The target is the bacterial damage-inducible protein DinB.

Target sequence: MKDLLLMYAKYTQRANASVLALLDGLSEEARNENRKSYYKSLSGLACHAFGVTPFFHGLLRTAIPAASSALKATEGLKAPKGDSLSADQWSELKKVATVADQATVDFIAGLAESDFVSPVKVAWFGGNPDAVPLHYLLSMTVIHGIHHRGQISQILDEMGIEHNFSSLDVGFLPK

Starting minibinder sequence: QDIENMNVEEMMDFLYDLRYQIKNGNDNQDIQFDIEDLAYYADQQLDRADDDDDDDEEDRDILQYILYIAFLLIR

Predicted starting complex, target first:
Amino acid sequence: MKDLLLMYAKYTQRANASVLALLDGLSEEARNENRKSYYKSLSGLACHAFGVTPFFHGLLRTAIPAASSALKATEGLKAPKGDSLSADQWSELKKVATVADQATVDFIAGLAESDFVSPVKVAWFGGNPDAVPLHYLLSMTVIHGIHHRGQISQILDEMGIEHNFSSLDVGFLPK
Amino acid sequence: QDIENMNVEEMMDFLYDLRYQIKNGNDNQDIQFDIEDLAYYADQQLDRADDDDDDDEEDRDILQYILYIAFLLIR
Repeated sequence: MKDLLLMYAKYTQRANASVLALLDGLSEEARNENRKSYYKSLSGLACHAFGVTPFFHGLLRTAIPAASSALKATEGLKAPKGDSLSADQWSELKKVATVADQATVDFIAGLAESDFVSPVKVAWFGGNPDAVPLHYLLSMTVIHGIHHRGQISQILDEMGIEHNFSSLDVGFLPK
Repeated sequence: QDIENMNVEEMMDFLYDLRYQIKNGNDNQDIQFDIEDLAYYADQQLDRADDDDDDDEEDRDILQYILYIAFLLIR
């Protein structure tokens, strides 16, 4: 289980970096324009797709505190939020996303194989909490990233901007 | 909302309001950003609660629940 989830974390890091690099090459106006999506603009989608990782780390720190030292990198780290980002906010989002994605890779690399099936305890008023294996939470973060990168890809297609984000990246495969 | 200054009970009430808004179709990006902010401040309070106080055990459980439900509500 570890090898698969570590591969997904490294893929997520590379995929996010590639999308951010393309978006960084756009004008501030183009990033902030309302595209009629749920998150309105490319900036809004980027805030959520790439700036959400410190939010995920909050639960993961409580889920497996003994193995969460890598997640200290995102303690107190707060991504910019909004559908119209200033240049300084855009720069901060890129920094947060980069630091947070590396922390996810380092966190998973430090786990023992048994940690992935460990139940995440959640207190529940008036009953026993439903336990979720750690690998479920990790898998949800990967799926969330794929989903929102797909939304960004669709907007880029409608703008006529060339990208290869829908291509399977054979760079993950061993040579 | 001033989430930074909420106590644990206020945070739980706010979480329930956000969930209610989502379930009743009043869902937008501001709701999602509020979920992220709520989780940020709950995580900060949980870190302080870990330092030195057995009286905070129920607060720790509530804060962990807030983080878990927020995780499930993220879109």

Every structure and every effect on binding described here is predicted by computation, not measured.

## Candidate 1

The binder substitutions are E36→D and L46→I. E36 hydrogen-bonds to target H48 and rests against K81, while L46 touches target T62.

The candidate comes out behind the starting design in the prediction. I46 still meets T62, but D36 loses the hydrogen bond and only grazes the target. Aspartate, one carbon shorter, probably cannot reach H48.

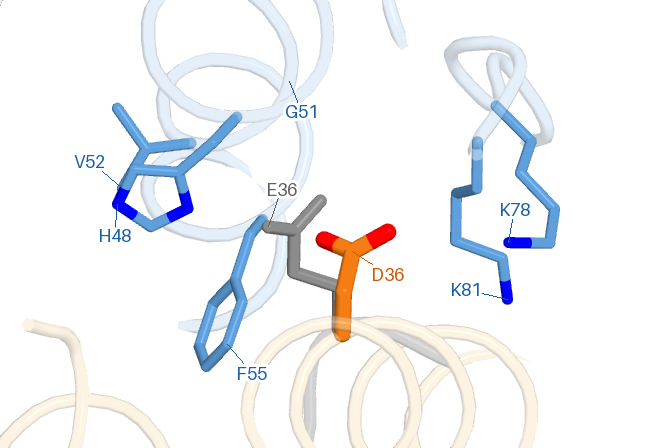
E36→D near target H48 and K81, with the old side chain gray, the new one orange and target residues blue. Only one of the repeated predictions is pictured each time, with dashes for its possible hydrogen bonds; a bond that most other predictions lack is treated as absent in the text.

## Candidate 2

This candidate makes D27→R, F33→Y and Y41→R. D27 hydrogen-bonds to target Y38, F33 lies against target Y39, K81 and G82, and Y41 grazes target K78.

The modelled interface deteriorates. R27 holds Y38 only through its backbone, Y33 keeps only K81, and R41 has no stable partner. The added hydroxyl may fit poorly at position 33, though its effect is not isolated.

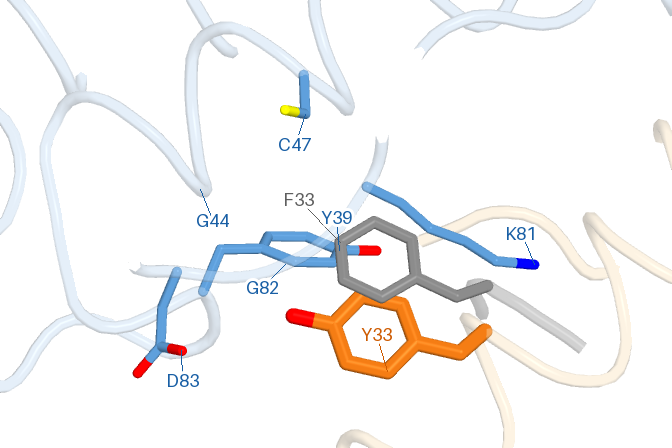
F33→Y beside target Y39, K81 and G82.

## Candidate 3

Next come Q32→A, Q64→P and I74→F. Q32 contacts target Y38 and Y39, Q64 meets target T62, and I74 sits against target H48, F55 and H144.

The set is predicted to be severely damaging, and no reliable complex emerges. Proline could disrupt the binder's third helix and phenylalanine could crowd its site, but the causes cannot be separated.

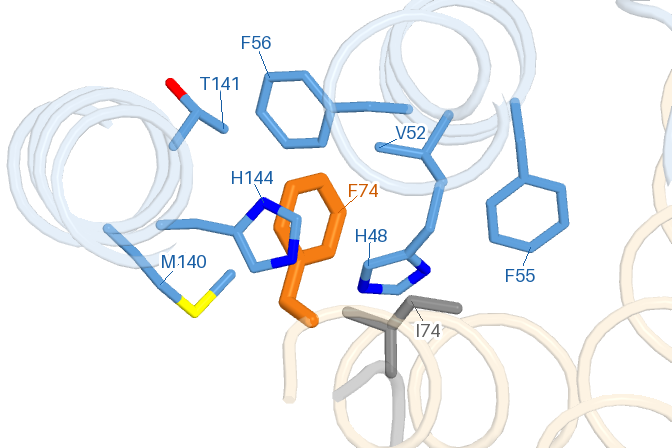
I74→F among target H48, F55 and H144.

## Candidate 4

Y68→R, A70→Y and F71→R alter the third helix. Y68 touches target L59 and V122, A70 faces target F55, and F71 nestles among target F56, L59, L137, M140 and T141.

The change is computed to be unfavorable. The binder shifts: R68 and Y70 form backbone hydrogen bonds with target A123, while R71 moves to target Y38 and F125. A charged side chain probably suits the hydrophobic site of F71 poorly.

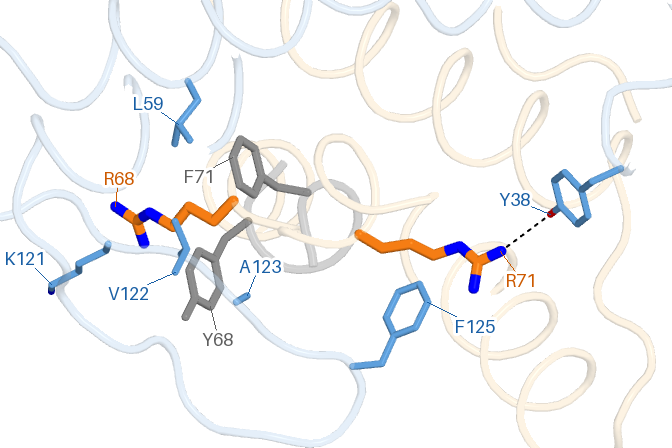
F71→R and Y68→R with target Y38, L59, V122 and F125, the old binder overlaid on the new pose.

## Candidate 5

Here the substitutions are Q29→W, Q32→A and Y65→N. Q29 touches target Y39 and K40 and hydrogen-bonds to D83. Q32 lies against target Y38 and Y39, and Y65 against target W124.

This candidate falls far behind in the prediction, with no dependable placement on the target. Sharing Q32→A with candidate 3 casts suspicion on that substitution without proving it responsible.

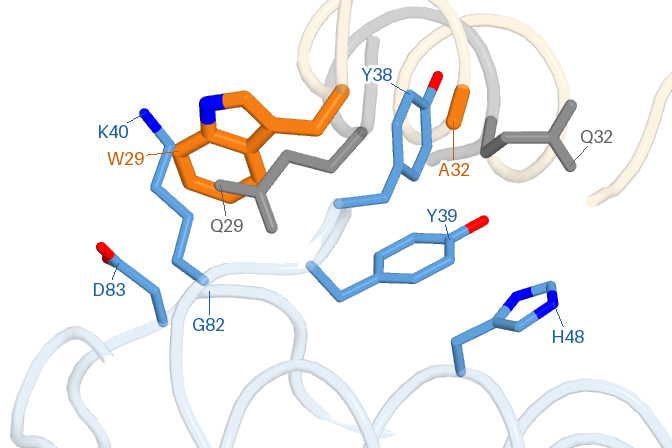
Q29→W and Q32→A near target Y38, Y39 and D83.

## Candidate 6

I35→Q and Y41→K replace residues that only brush target F55 and K78, respectively. They come with R75→E, where R75 rests on target Y38 and its backbone hydrogen-bonds to H148.

The modelled interface deteriorates sharply, leaving no trustworthy pose. Reversing the charge at position 75 or making position 35 polar might contribute, but there are no new contacts to interpret.

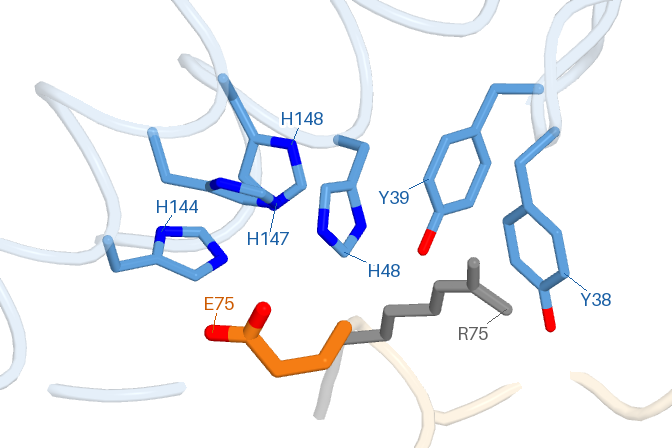
R75→E near target Y38 and H148.

## Candidate 7

This set is N5→D, Q29→S and Y40→L. N5 has no lasting target contact, and Q29 reaches target Y39, K40 and D83. Y40 touches target G76 and K78, hydrogen-bonding to the G76 backbone.

The candidate comes out ahead in the prediction and replaces the starting design as the parent, with all three substitutions. S29 lies against target Y38 and Y39, L40 meets target P54 and K78, and D5 remains unengaged. Closer packing may outweigh the lost hydrogen bonds, though no single substitution can take the credit.

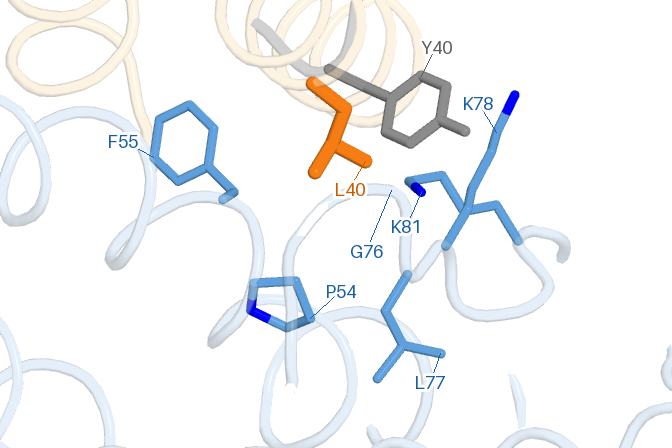
Y40→L near target P54, G76 and K78.

## Candidate 8

M12→D is paired with D37→Y. M12 makes no steady target contact, whereas D37 forms salt bridges with target K78 and K81.

The pair is computed to be strongly unfavorable. Y37 hydrogen-bonds to K78, but a neutral ring cannot balance the lysines' charge. D12 stays off the target and might instead disturb the binder's own fold.

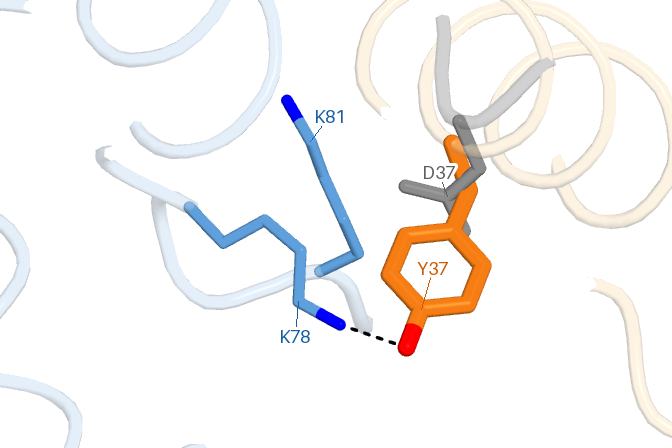
D37→Y beside target K78 and K81.

## Candidate 9

The substitutions are N28→Q and Q32→I. The N28 backbone hydrogen-bonds to target Y38, and Q32 touches both Y38 and Y39.

The prediction puts this candidate behind the parent. In a shifted pose, Q28 bonds to the Y38 backbone, I32 keeps only Y39, and binder D27 and S29 let go of Y38. Loosening the hold on this tyrosine is a plausible cost.

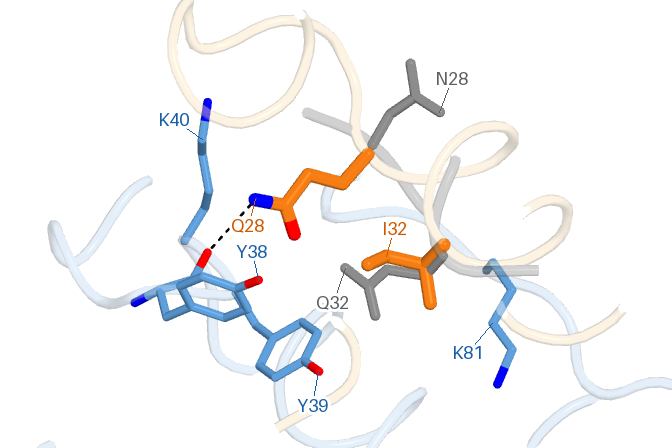
Q32→I and N28→Q near target Y38 and Y39, the old binder overlaid on the new pose.

## Candidate 10

D27→S, F33→D and Q64→E are made together. D27 hydrogen-bonds to target Y38, and F33 covers target Y39, C47, H48, K81 and G82. Q64 touches target T62 and bonds to the K121 backbone.

These substitutions are predicted to be damaging. S27 and D33 only skim the target, and E64 keeps T62 without the hydrogen bond. A small carboxylate probably cannot replace the broad surface of the F33 ring.

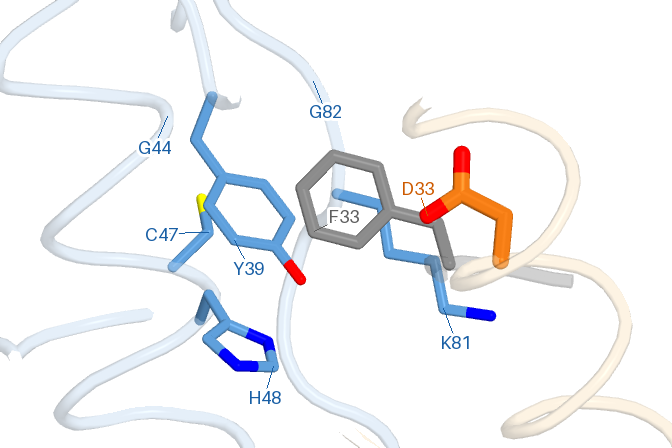
F33→D among target Y39, H48 and K81.

## Candidate 11

F33→W enlarges the ring lying against target Y39, C47, H48, K81 and G82. With it comes I74→H, at a residue touching target H48, F55 and H144.

The result is computed to be unfavorable. Yet W33 keeps the same partners, and H74 gains hydrogen bonds to H48 and H144. The contacts offer little explanation, although burying a polar histidine may carry a cost.

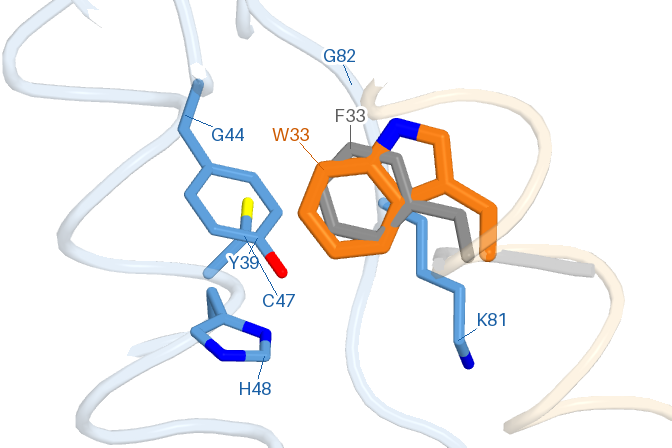
F33→W near target Y39, C47 and H48.

## Candidate 12

F33→W, at the same site by target Y39 and H48, now joins D37→E and D61→Y. D37 pairs with target K78 and K81, while D61 grazes target K121 and W124.

The set is predicted to be tolerated, about level with the parent, which is retained. W33 adds target G44, E37 preserves both salt bridges, and Y61 finds no stable contact. Either acid seems to serve at position 37, and the tolerance of W33 points toward I74→H as the liability in candidate 11.

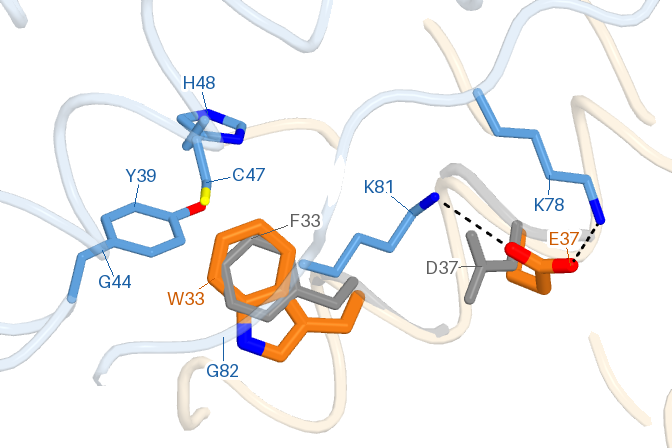
F33→W and D37→E with target Y39, H48, K78 and K81.

## Candidate 13

This candidate combines D47→R and Y65→A. D47 sits close to the like-charged target E75, and Y65 leans on target W124.

The modelled interface improves, and both substitutions enter the new parent. R47 lies against E75, though near the positive target R61, and A65 touches target W124 and F125. Relief of acid–acid repulsion and a closer approach to the aromatic loop are both plausible reasons.

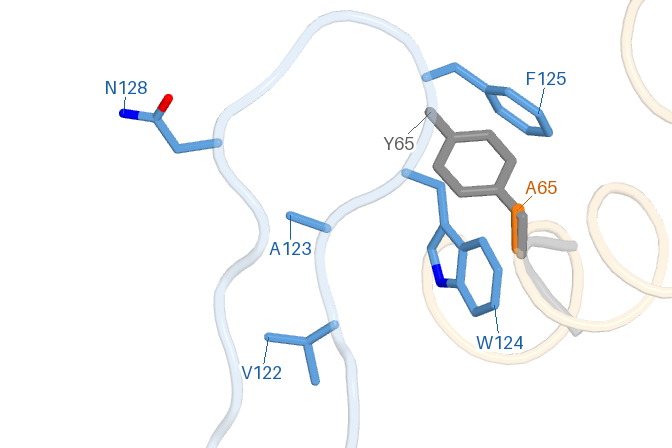
Y65→A beside target W124 and F125.

## Candidate 14

The substitutions are N28→Y, A65→Y and L72→M. N28 bonds through its backbone to target Y38, A65 contacts target W124 and F125, and L72 brushes target M140.

The candidate comes out far behind in the prediction. The pose moves, Y28 settles on target Y39, and neither Y65 nor M72 holds a contact. Binder D27 and S29 lose Y38, as in candidate 9, suggesting that this binder loop is sensitive to change.

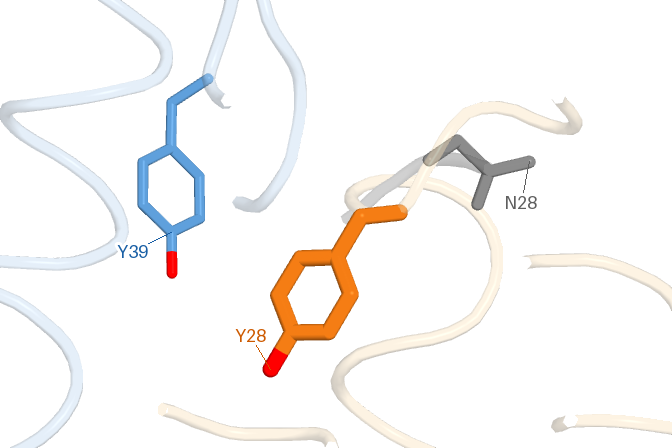
N28→Y beside target Y39, the old binder overlaid on the new pose.

## Candidate 15

L67→M and I69→K both fall in the third helix. L67 rests on target L59, and I69 has no consistent target partner.

The pair is computed to be roughly neutral, so the parent stays. M67 trades L59 for target G58 and T62, while K69 only grazes target W124 and F125. These changes apparently bring no net gain.

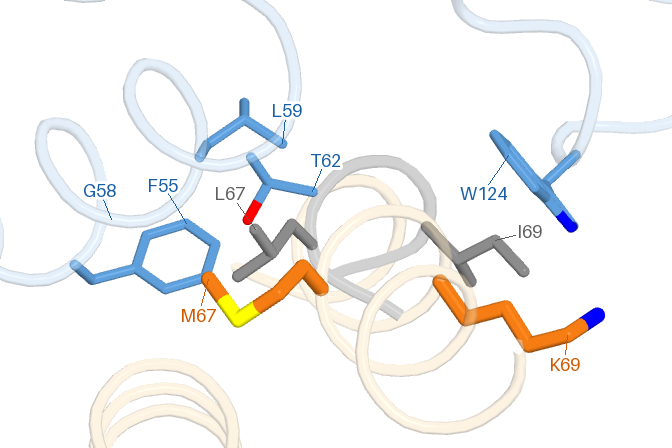
L67→M and I69→K near target L59, T62 and W124.

## Candidate 16

L67→M and I69→K are applied to the same parent, now with Y68→W. L67 touches target L59, I69 is unengaged, and Y68 contacts target L59 and V122.

The combination is predicted to be advantageous and becomes the parent. W68 spreads across target L59, V120, V122, A123, W124 and L137. M67 meets target G58 and L59, and K69 lies on target W124 and F125, bonding to the W124 backbone. Only Y68→W distinguishes this from candidate 15, so it earns the credit in this background, probably because the larger ring fills more of the hydrophobic surface.

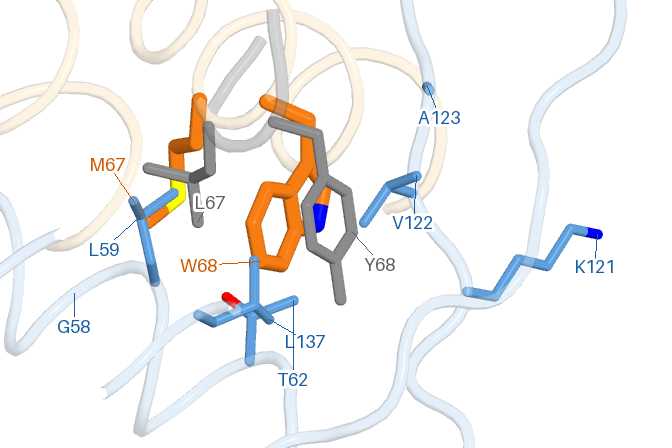
Y68→W and L67→M among target L59, V122, A123 and L137.

## Candidate 17

Q64→N and F71→I both shrink side chains. Q64 touches target T62, and F71 contacts target F55, F56, L59, W124 and M140.

The modelled interface deteriorates. N64 scarcely reaches T62, I71 loses F56 and W124, and binder W68 also loses W124. Isoleucine probably underfills the site, though the shorter N64 may contribute.

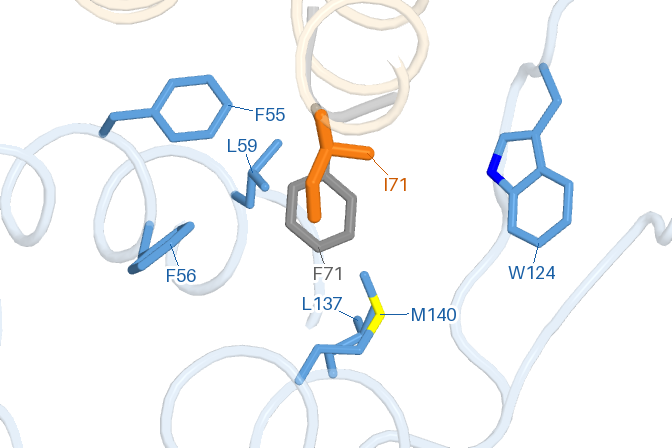
F71→I among target F55, F56, W124 and M140.

## What the predictions favor

Candidate 16 is the best design overall, far ahead of the start in the prediction and with a confidently modelled interface. It carries N5→D, Q29→S, Y40→L, D47→R, Y65→A, L67→M, Y68→W and I69→K.

Final sequence: QDIEDMNVEEMMDFLYDLRYQIKNGNDNSDIQFDIEDLALYADQQLRRADDDDDDDEEDRDILQAIMWKAFLLIR

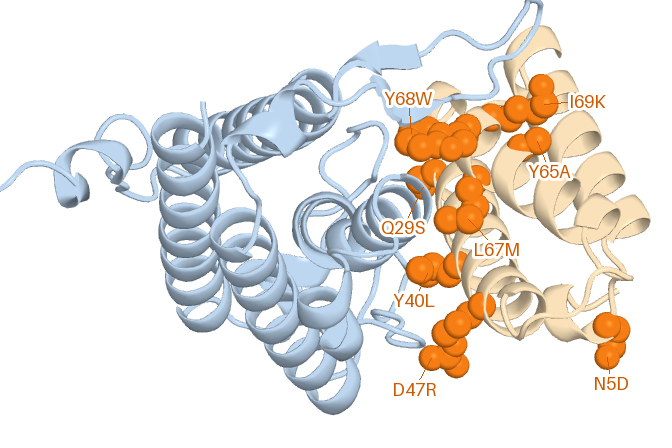
The final complex, with the target pale blue, the binder pale orange and side chains that differ from the start as orange spheres.

The predictions favor large aromatics against the target's hydrophobic surface: binder W68 by target L59, V122 and W124, and binder F71 by target F55, F56 and M140. Around them, binder L40 and I74 supply aliphatic packing on target F55, and a small A65 is compatible with the neighboring aromatic loop. Binder position 33 suits phenylalanine, or apparently tryptophan, against target Y39 and H48.

Among polar residues, the predictions favor binder E36 reaching target H48, an acid at binder position 37 between target K78 and K81, and binder R47, which forms a salt bridge with target E75 in the final model. Binder D27, N28, S29, Q32 and R75 hold target Y38.

Most of these preferences are inferred from grouped substitutions. With that caution, the predictions argue against disturbing the Y38 contacts, shortening E36, removing the charge at position 37, placing proline in the third helix, or putting smaller or charged side chains at binder positions 33 and 71.